Mutating a minibinder against ComEA

The target is competence protein ComEA from Pseudoalteromonas, possibly a single domain of it: MNIKTLLATLALSAALPIMAQPEQASATTQQVADAVVNVNHASAEELTRLPGIGMKKAQAIVRSREEAGDFQDMDALLRVNGIGVNILAKLKGRVSF

The starting design is a minibinder of 81 residues: EEEIEERLKELAEKYGYFIEVVFSNGRLYIELRLDEKGRRVILKRNEDGSFKVIVRDESGYRAKEFKSFEEALNFMEEVLQ

Predicted structure:
Amino acid sequence: MNIKTLLATLALSAALPIMAQPEQASATTQQVADAVVNVNHASAEELTRLPGIGMKKAQAIVRSREEAGDFQDMDALLRVNGIGVNILAKLKGRVSF
Amino acid sequence: EEEIEERLKELAEKYGYFIEVVFSNGRLYIELRLDEKGRRVILKRNEDGSFKVIVRDESGYRAKEFKSFEEALNFMEEVLQ
């Protein structure tokens, strides 16, 4: 196993690394952040990409689902400290369960 | 709807709550909030005409369903006191 061989493999994929490498998984992660976020599975970091959701609210979402179980619908998010009806309206179309 | 909003505005004034009205996805939500981190009491009108009252404060979360607005309002007033 040669260091030169490993470098050549990486260089060959450098032009289109997204097509042939786990970097497509990174792009997929970015697409999830741009589209719809599953509030029952997303990390606190992923949740901060939602409108009106900073790190404190994201952590509160995670804590709430750990303590009281998965969110069943939009209304369930109201149980989370710091999430009110204004934020709920902003989340319309941005979350899944 | 206008009557519901007016009744809840009067209730909010009576007990010193902030009120916020949101119409989202065909549903009316009215939130009474003591302060940013304090007690929140939320009225939601369901599609079938029934009402849900959600109470969230430092002691927890609870929700109750009511068939009429007057029943929901009575419960909310008990909570706001």

The site lies mainly on two helical stretches of the target, one bearing Asp75, Leu78 and Arg79 and the other Val85, Asn86 and Leu88, together with the loop between them. The binder faces this mixture of polar and hydrophobic groups with its beta strands. All structures and binding effects here are computed, and however reasonable they seem, none has been measured. Each step makes a mutation in the parent, meaning the best design so far, and is judged against it.

Step 1. What does p.Glu31His, in binder strand 2, do?

Result: Affinity is expected to stay about the same, and the parent is kept. Glu31 lies against target Val85 and hydrogen-bonds to its backbone, whereas His31 makes no lasting contact. The binder also adopts a different pose, so this does not show that the glutamate is dispensable in the original one.

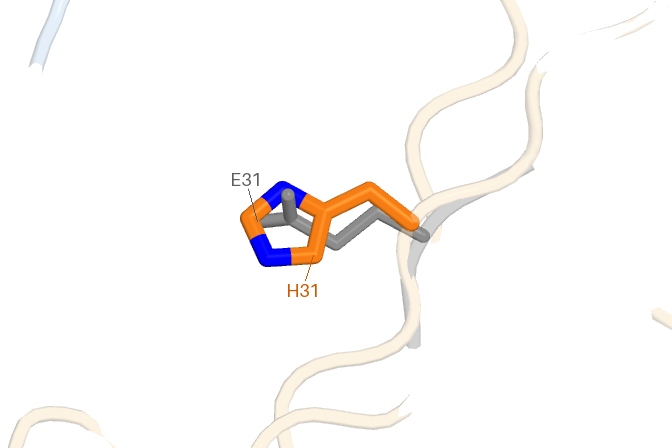
The p.Glu31His site with the old binder laid onto the new pose, the old side chain gray and the new orange; target residues, otherwise blue, are too distant to be drawn. Here and below, any dashes link polar atoms that lie close in one sampled model; the text counts only contacts that most of the models share.

Step 2. How does p.Tyr29Lys, in the same strand, fare?

Result: The variant is expected to be a weaker binder and is dropped. Tyr29 hydrogen-bonds to target Asp75 and rests against Val85 and Leu88; with lysine, the binder cannot be placed reliably. Lysine could in principle pair with aspartate, but it probably cannot replace the ring's cover of the hydrophobic surface.

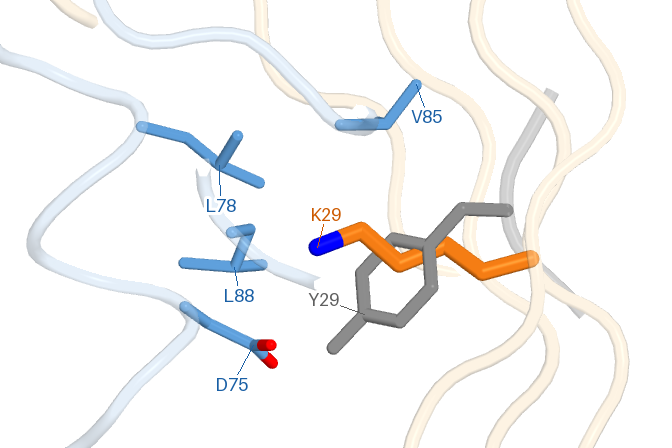
The p.Tyr29Lys variant laid onto the earlier pose, with target Asp75, Leu78, Val85 and Leu88.

Step 3. What follows from p.Ser24Ile, in strand 1?

Result: The modelled interaction gets much stronger, and this becomes the parent. Serine only grazes target Ala89 and Lys92, while isoleucine settles against Leu88 and Ala89. Its branched hydrocarbon plausibly fills a nonpolar spot that serine leaves open. Elsewhere, binder Arg56 gains contact with target Val80 and a hydrogen bond to the Ile83 backbone, and binder Tyr29 loses touch with Leu88.

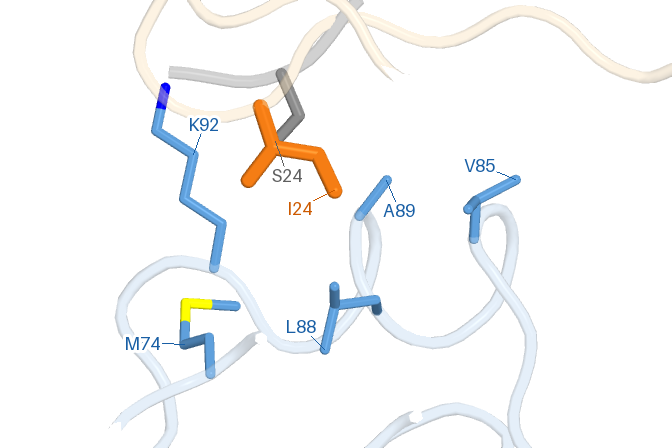
The p.Ser24Ile site with target Met74, Val85, Leu88, Ala89 and Lys92.

Step 4. What is the effect of p.Arg27Ala, in strand 2?

Result: The variant is expected to bind about as well as the parent and is not retained. Neither side chain engages the target steadily. Binder Tyr29 regains contact with target Leu88, without evident benefit.

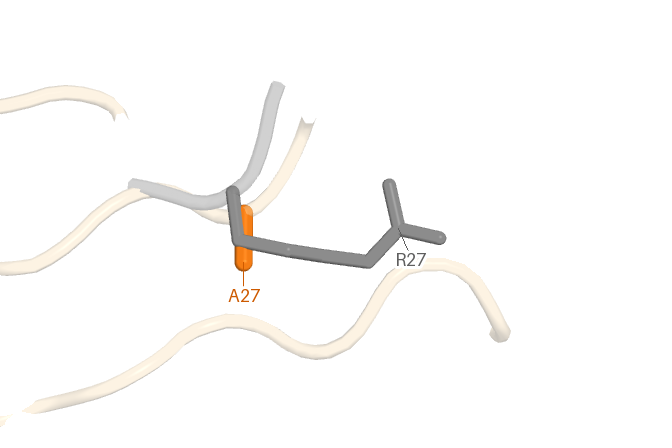
The p.Arg27Ala site, with no target residue near enough to draw.

Step 5. How does p.Lys9Arg, in helix 1, compare with the parent?

Result: The modelled interaction is essentially unchanged, so the parent stays. The swap preserves a positive charge at a position with no stable target contact. Binder Ile24 additionally reaches target Met74, to little effect.

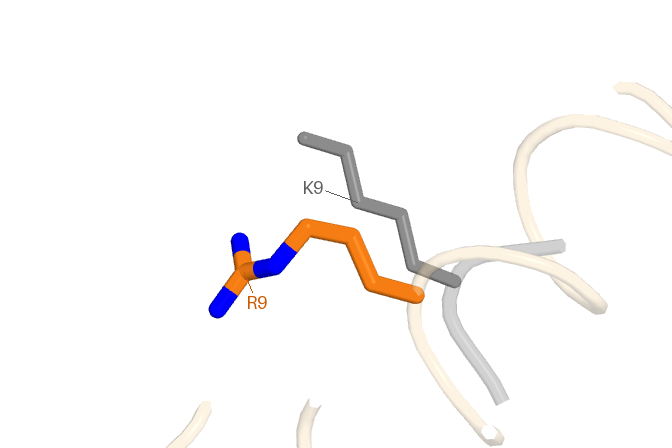
The p.Lys9Arg site, with no target residue in drawing range.

Step 6. What happens with p.Ile54Tyr, in strand 4?

Result: The mutation is expected to enhance affinity and is carried forward. Isoleucine scarcely reaches target Leu78; tyrosine lies against both Leu78 and Asp75 and hydrogen-bonds to the latter. The ring's longer reach is a likely reason for the gain. Meanwhile, binder Arg40 picks up contact with target Gly84, and binder Lys52 loses its salt bridge to Asp75.

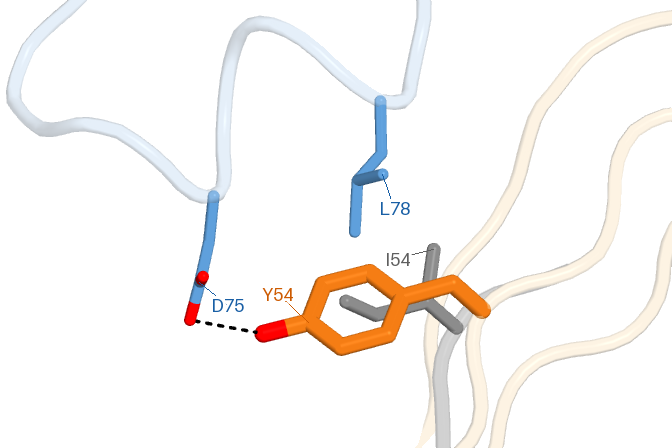
The p.Ile54Tyr site with target Asp75 and Leu78.

Step 7. What does p.Val22Ala, in strand 1, do?

Result: Little change in affinity is expected, and valine stays. Alanine still touches target Val85, suggesting that a small nonpolar group suffices here. Binder Asn25 loses contact with target Lys92 at no apparent cost.

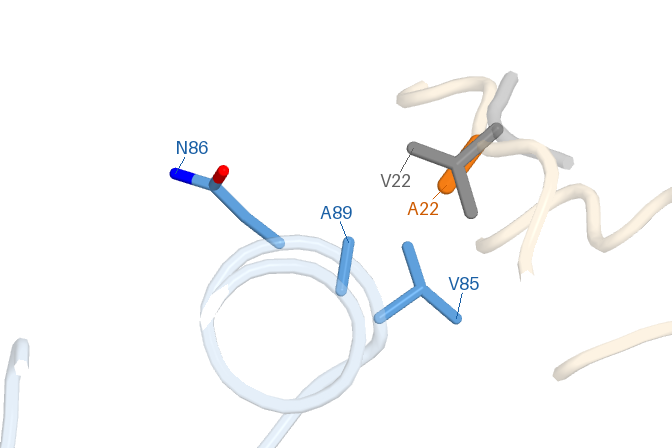
The p.Val22Ala site with target Val85, Asn86 and Ala89.

Step 8. How does the loop mutation p.Lys37Gln fare?

Result: The modelled interaction holds level, and the parent is kept. Binder Lys37 sits near the like charge of target Lys56. Glutamine removes that pairing and hydrogen-bonds to target Asn81. Both changes look helpful, but water may screen the repulsion and compete for the bond.

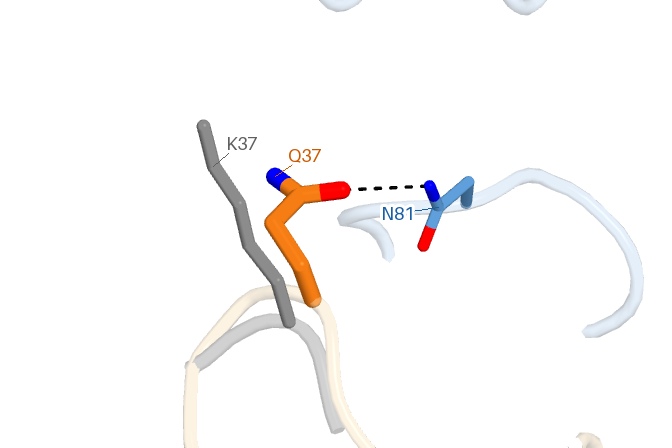
The p.Lys37Gln site with target Asn81.

Step 9. What follows from p.Glu31Pro, in strand 2?

Result: The variant is expected to be a far weaker binder and is discarded. Proline still touches target Val85 but loses the hydrogen bond to its backbone. Binder Glu20 also loses its bond to target Asn86, and binder Arg40 trades contact with Gly84 for a bond to the Ile83 backbone. The lost bonds probably matter, and proline, which lacks a backbone NH, may also distort the strand.

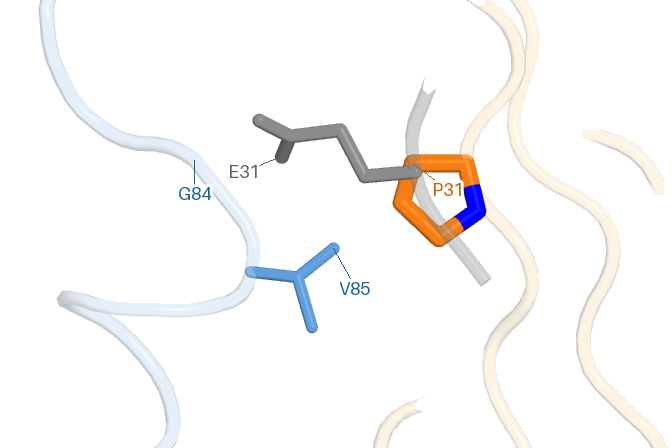
The p.Glu31Pro site with target Gly84 and Val85.

Step 10. What about p.Glu31Phe at the same position?

Result: This is expected to reduce affinity sharply, so Glu31 stays. No dependable binding arrangement emerges, leaving no new contacts to inspect. A bulky ring that cannot accept the hydrogen bond from the backbone of target Val85 is presumably a poor substitute for a carboxylate.

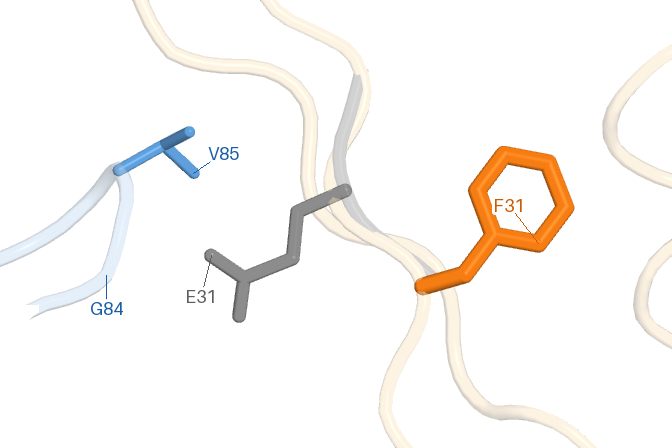
The p.Glu31Phe variant laid onto the earlier pose, with target Gly84 and Val85.

Step 11. What is the effect of p.Tyr54His, in strand 4?

Result: The variant is expected to be a comparable binder, and tyrosine is retained. Histidine keeps the contact with target Leu78 but gives up those with Asp75, including the hydrogen bond. This suggests that the gain in step 6 owes more to a ring against Leu78 than to the hydroxyl.

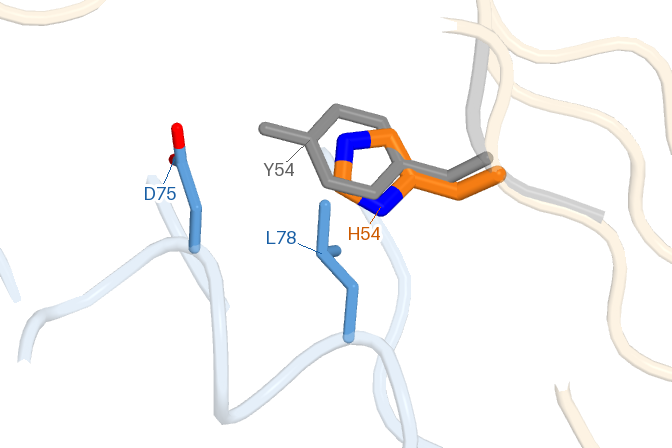
The p.Tyr54His site with target Asp75 and Leu78.

Step 12. What happens with p.Arg56Phe, further along strand 4?

Result: The modelled interaction gets weaker, and the parent stays. In this parent, Arg56 touches and hydrogen-bonds to target Asn81; phenylalanine lies against Leu78 and Arg79 instead. Binder Tyr54 loses its contact with Leu78, so the rings may compete for space. Binder Val22 gains contact with target Asn86, and binder Arg40 leaves Gly84 to bond with the Leu78 and Ile83 backbones, but these gains do not compensate.

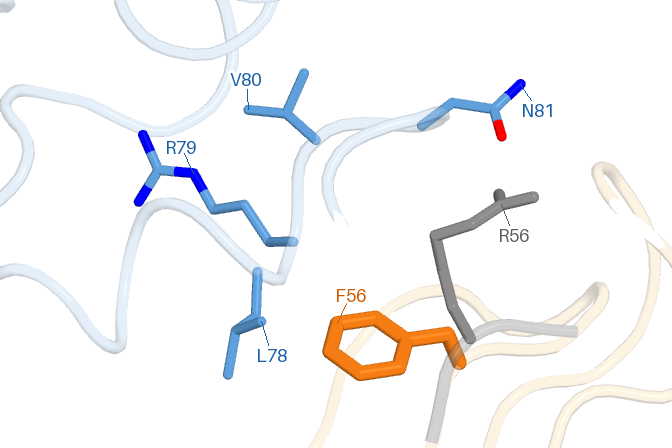
The p.Arg56Phe site with target Leu78, Arg79, Val80 and Asn81.

Step 13. How does p.Ile24Phe, in strand 1, compare with the parent?

Result: It is expected to reduce affinity and is dropped. Phenylalanine keeps target Leu88 and Ala89 and reaches Met74 and Lys92 as well, yet binder Glu20 loses its hydrogen bond to target Asn86. The larger ring may nudge the strand out of its preferred position: touching more residues need not mean fitting better.

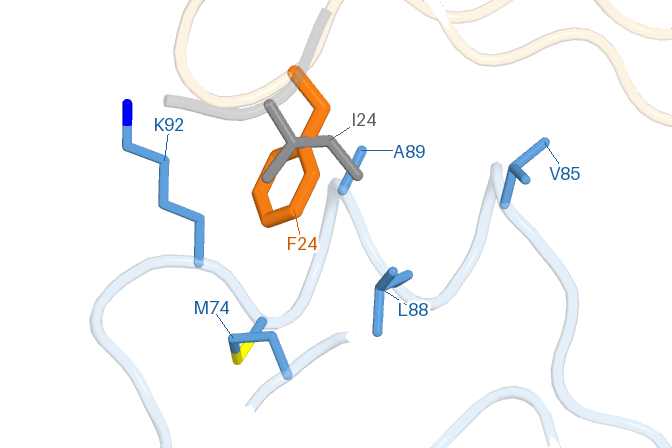
The p.Ile24Phe site with target Met74, Val85, Leu88, Ala89 and Lys92.

Step 14. What does p.Arg56Met, in strand 4, do?

Result: Expected affinity is about the same, and arginine remains. Methionine exchanges the contacts with target Asn81 for one with Arg79. Binder Val22 and Arg40 change partners just as in step 12, but Tyr54 keeps its hold on target Leu78. A long, flexible side chain may therefore matter more here than a positive charge.

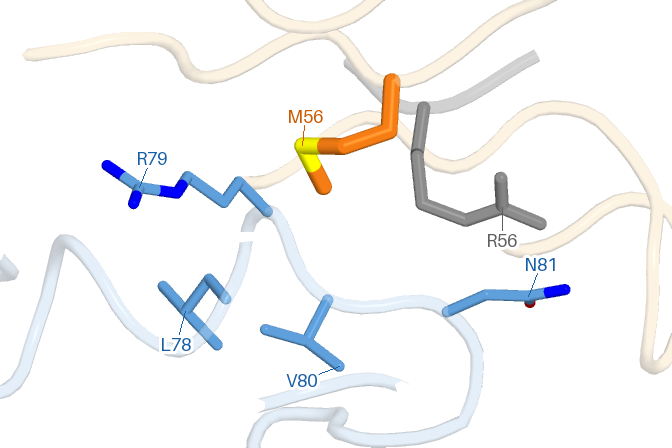
The p.Arg56Met site with target Leu78, Arg79, Val80 and Asn81.

Step 15. What follows from p.Glu1Ser, at the binder's amino terminus?

Result: The variant is expected to be a much stronger binder and becomes the parent. The mutation removes a negative charge, but neither residue has a persistent contact with the target. The contacts do not explain this gain.

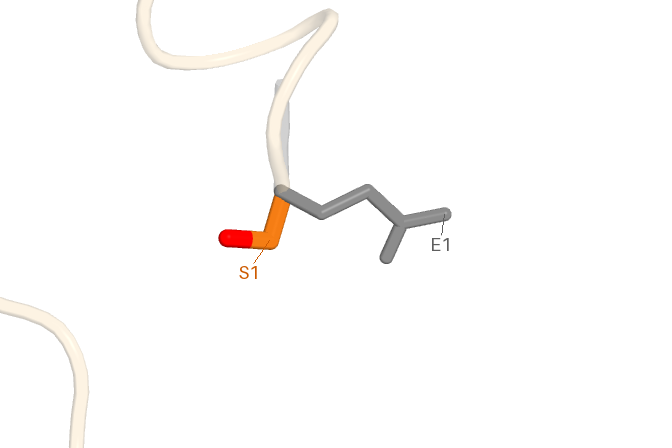
The p.Glu1Ser site, with no target residue close enough to show.

Step 16. How does p.Glu31Leu, in strand 2, fare?

Result: The modelled interaction gets far weaker, and the mutation is rejected. The variant cannot be positioned on the target with confidence. Leucine is close to glutamate in size and might seem a good neighbour for target Val85, so the loss points to the missing hydrogen bond with that residue's backbone.

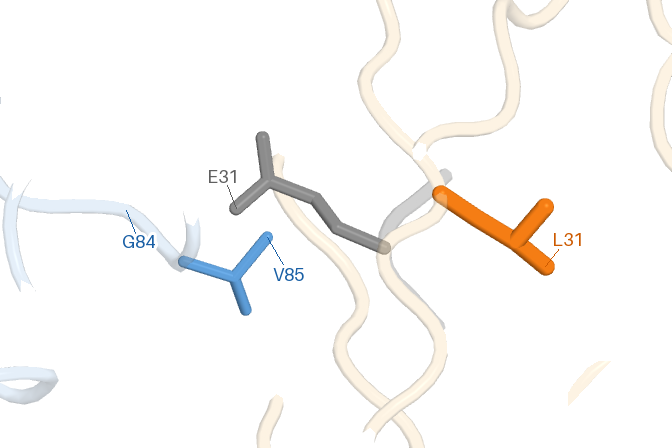
The p.Glu31Leu variant laid onto the earlier pose, with target Gly84 and Val85.

Step 17. What is the effect of p.Lys52Arg, in strand 4?

Result: Affinity is expected to be similar, and the parent is kept. Lys52 has no regular target partner in this parent, and arginine only brushes target Asp75. That aspartate already has binder Tyr29, Lys44 and Tyr54 around it, perhaps leaving little to gain.

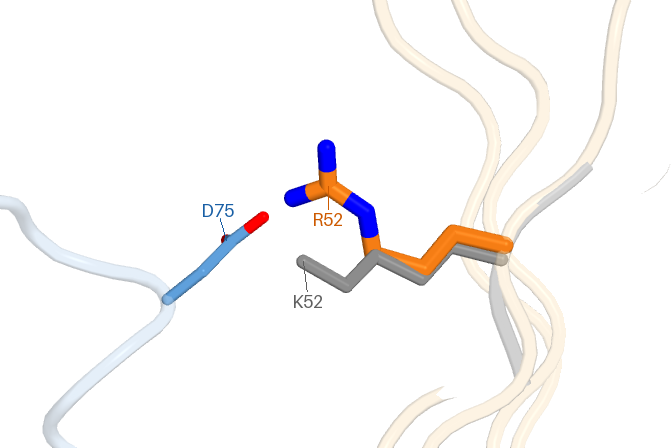
The p.Lys52Arg site with target Asp75.

Step 18. What happens with the loop mutation p.Glu36Asp?

Result: The modelled interaction is neither clearly stronger nor weaker, so the parent stays. Glutamate just skims target Lys57 and Gly82, and the shorter aspartate keeps the charge without those contacts. They appear to contribute little.

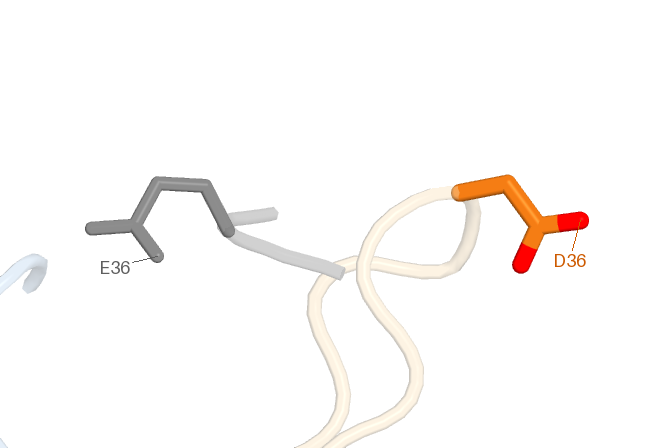
The p.Glu36Asp site with the old binder laid onto the new pose and no target residue near enough to draw.

Step 19. What does p.Arg56Phe do in the parent that now carries Ser1?

Result: The variant is again expected to be a weaker binder and is not kept. Here Arg56 touches target Arg79 and Asn81 and hydrogen-bonds to the Arg79 backbone; phenylalanine rests on Leu78 and Arg79 without that bond. Binder Arg40 swaps target Gly84 for a bond to the Ile83 backbone. This time it is binder Tyr61 that loses target Leu78, again suggesting that a rigid ring at position 56 crowds its neighbours.

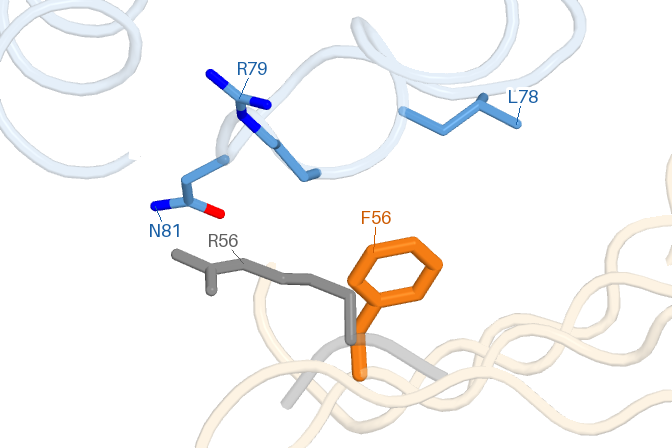
The p.Arg56Phe site with target Leu78, Arg79 and Asn81.

The best design overall is p.Glu1Ser + p.Ser24Ile + p.Ile54Tyr. Its interface is predicted with confidence, and it is expected to be a far stronger binder than the starting design.

Its sequence is: SEEIEERLKELAEKYGYFIEVVFINGRLYIELRLDEKGRRVILKRNEDGSFKVYVRDESGYRAKEFKSFEEALNFMEEVLQ

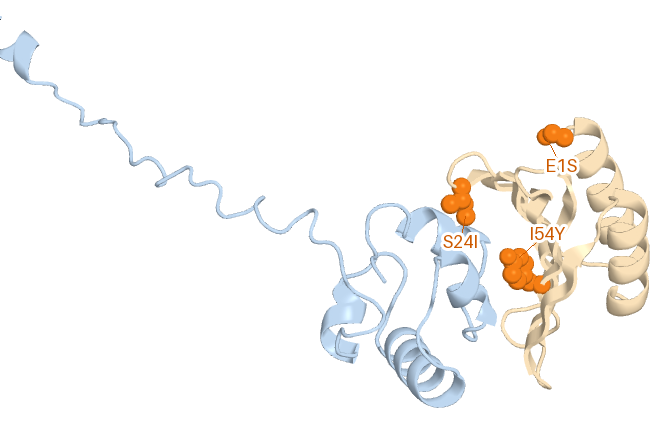
The whole final complex, with the target pale blue, the binder pale orange and the side chains that differ from the start as orange spheres.

Against this target, the predictions favor a sheet that covers the hydrophobic patch of Leu78, Val85, Leu88 and Ala89 while satisfying the polar groups around it. On the binder, that means a medium-sized aliphatic residue such as isoleucine at position 24, a tyrosine or histidine ring at 54, and Tyr29 spanning target Val85 and Asp75. Position 22 accepts valine or alanine. Binder Ile42 and Tyr61 complete the cover, Lys44 pairs with target Asp75, and binder Glu20 bonds to target Asn86, although no mutation tests these directly.

The predictions also favor Glu31, whose carboxylate meets the backbone of target Val85, and a long, flexible arginine or methionine at binder position 56. They prefer serine to glutamate at position 1, for no reason visible at the interface. They disfavor proline, phenylalanine and leucine at 31, where histidine breaks even but in a different pose, as well as lysine at 29 and phenylalanine at 24 or 56.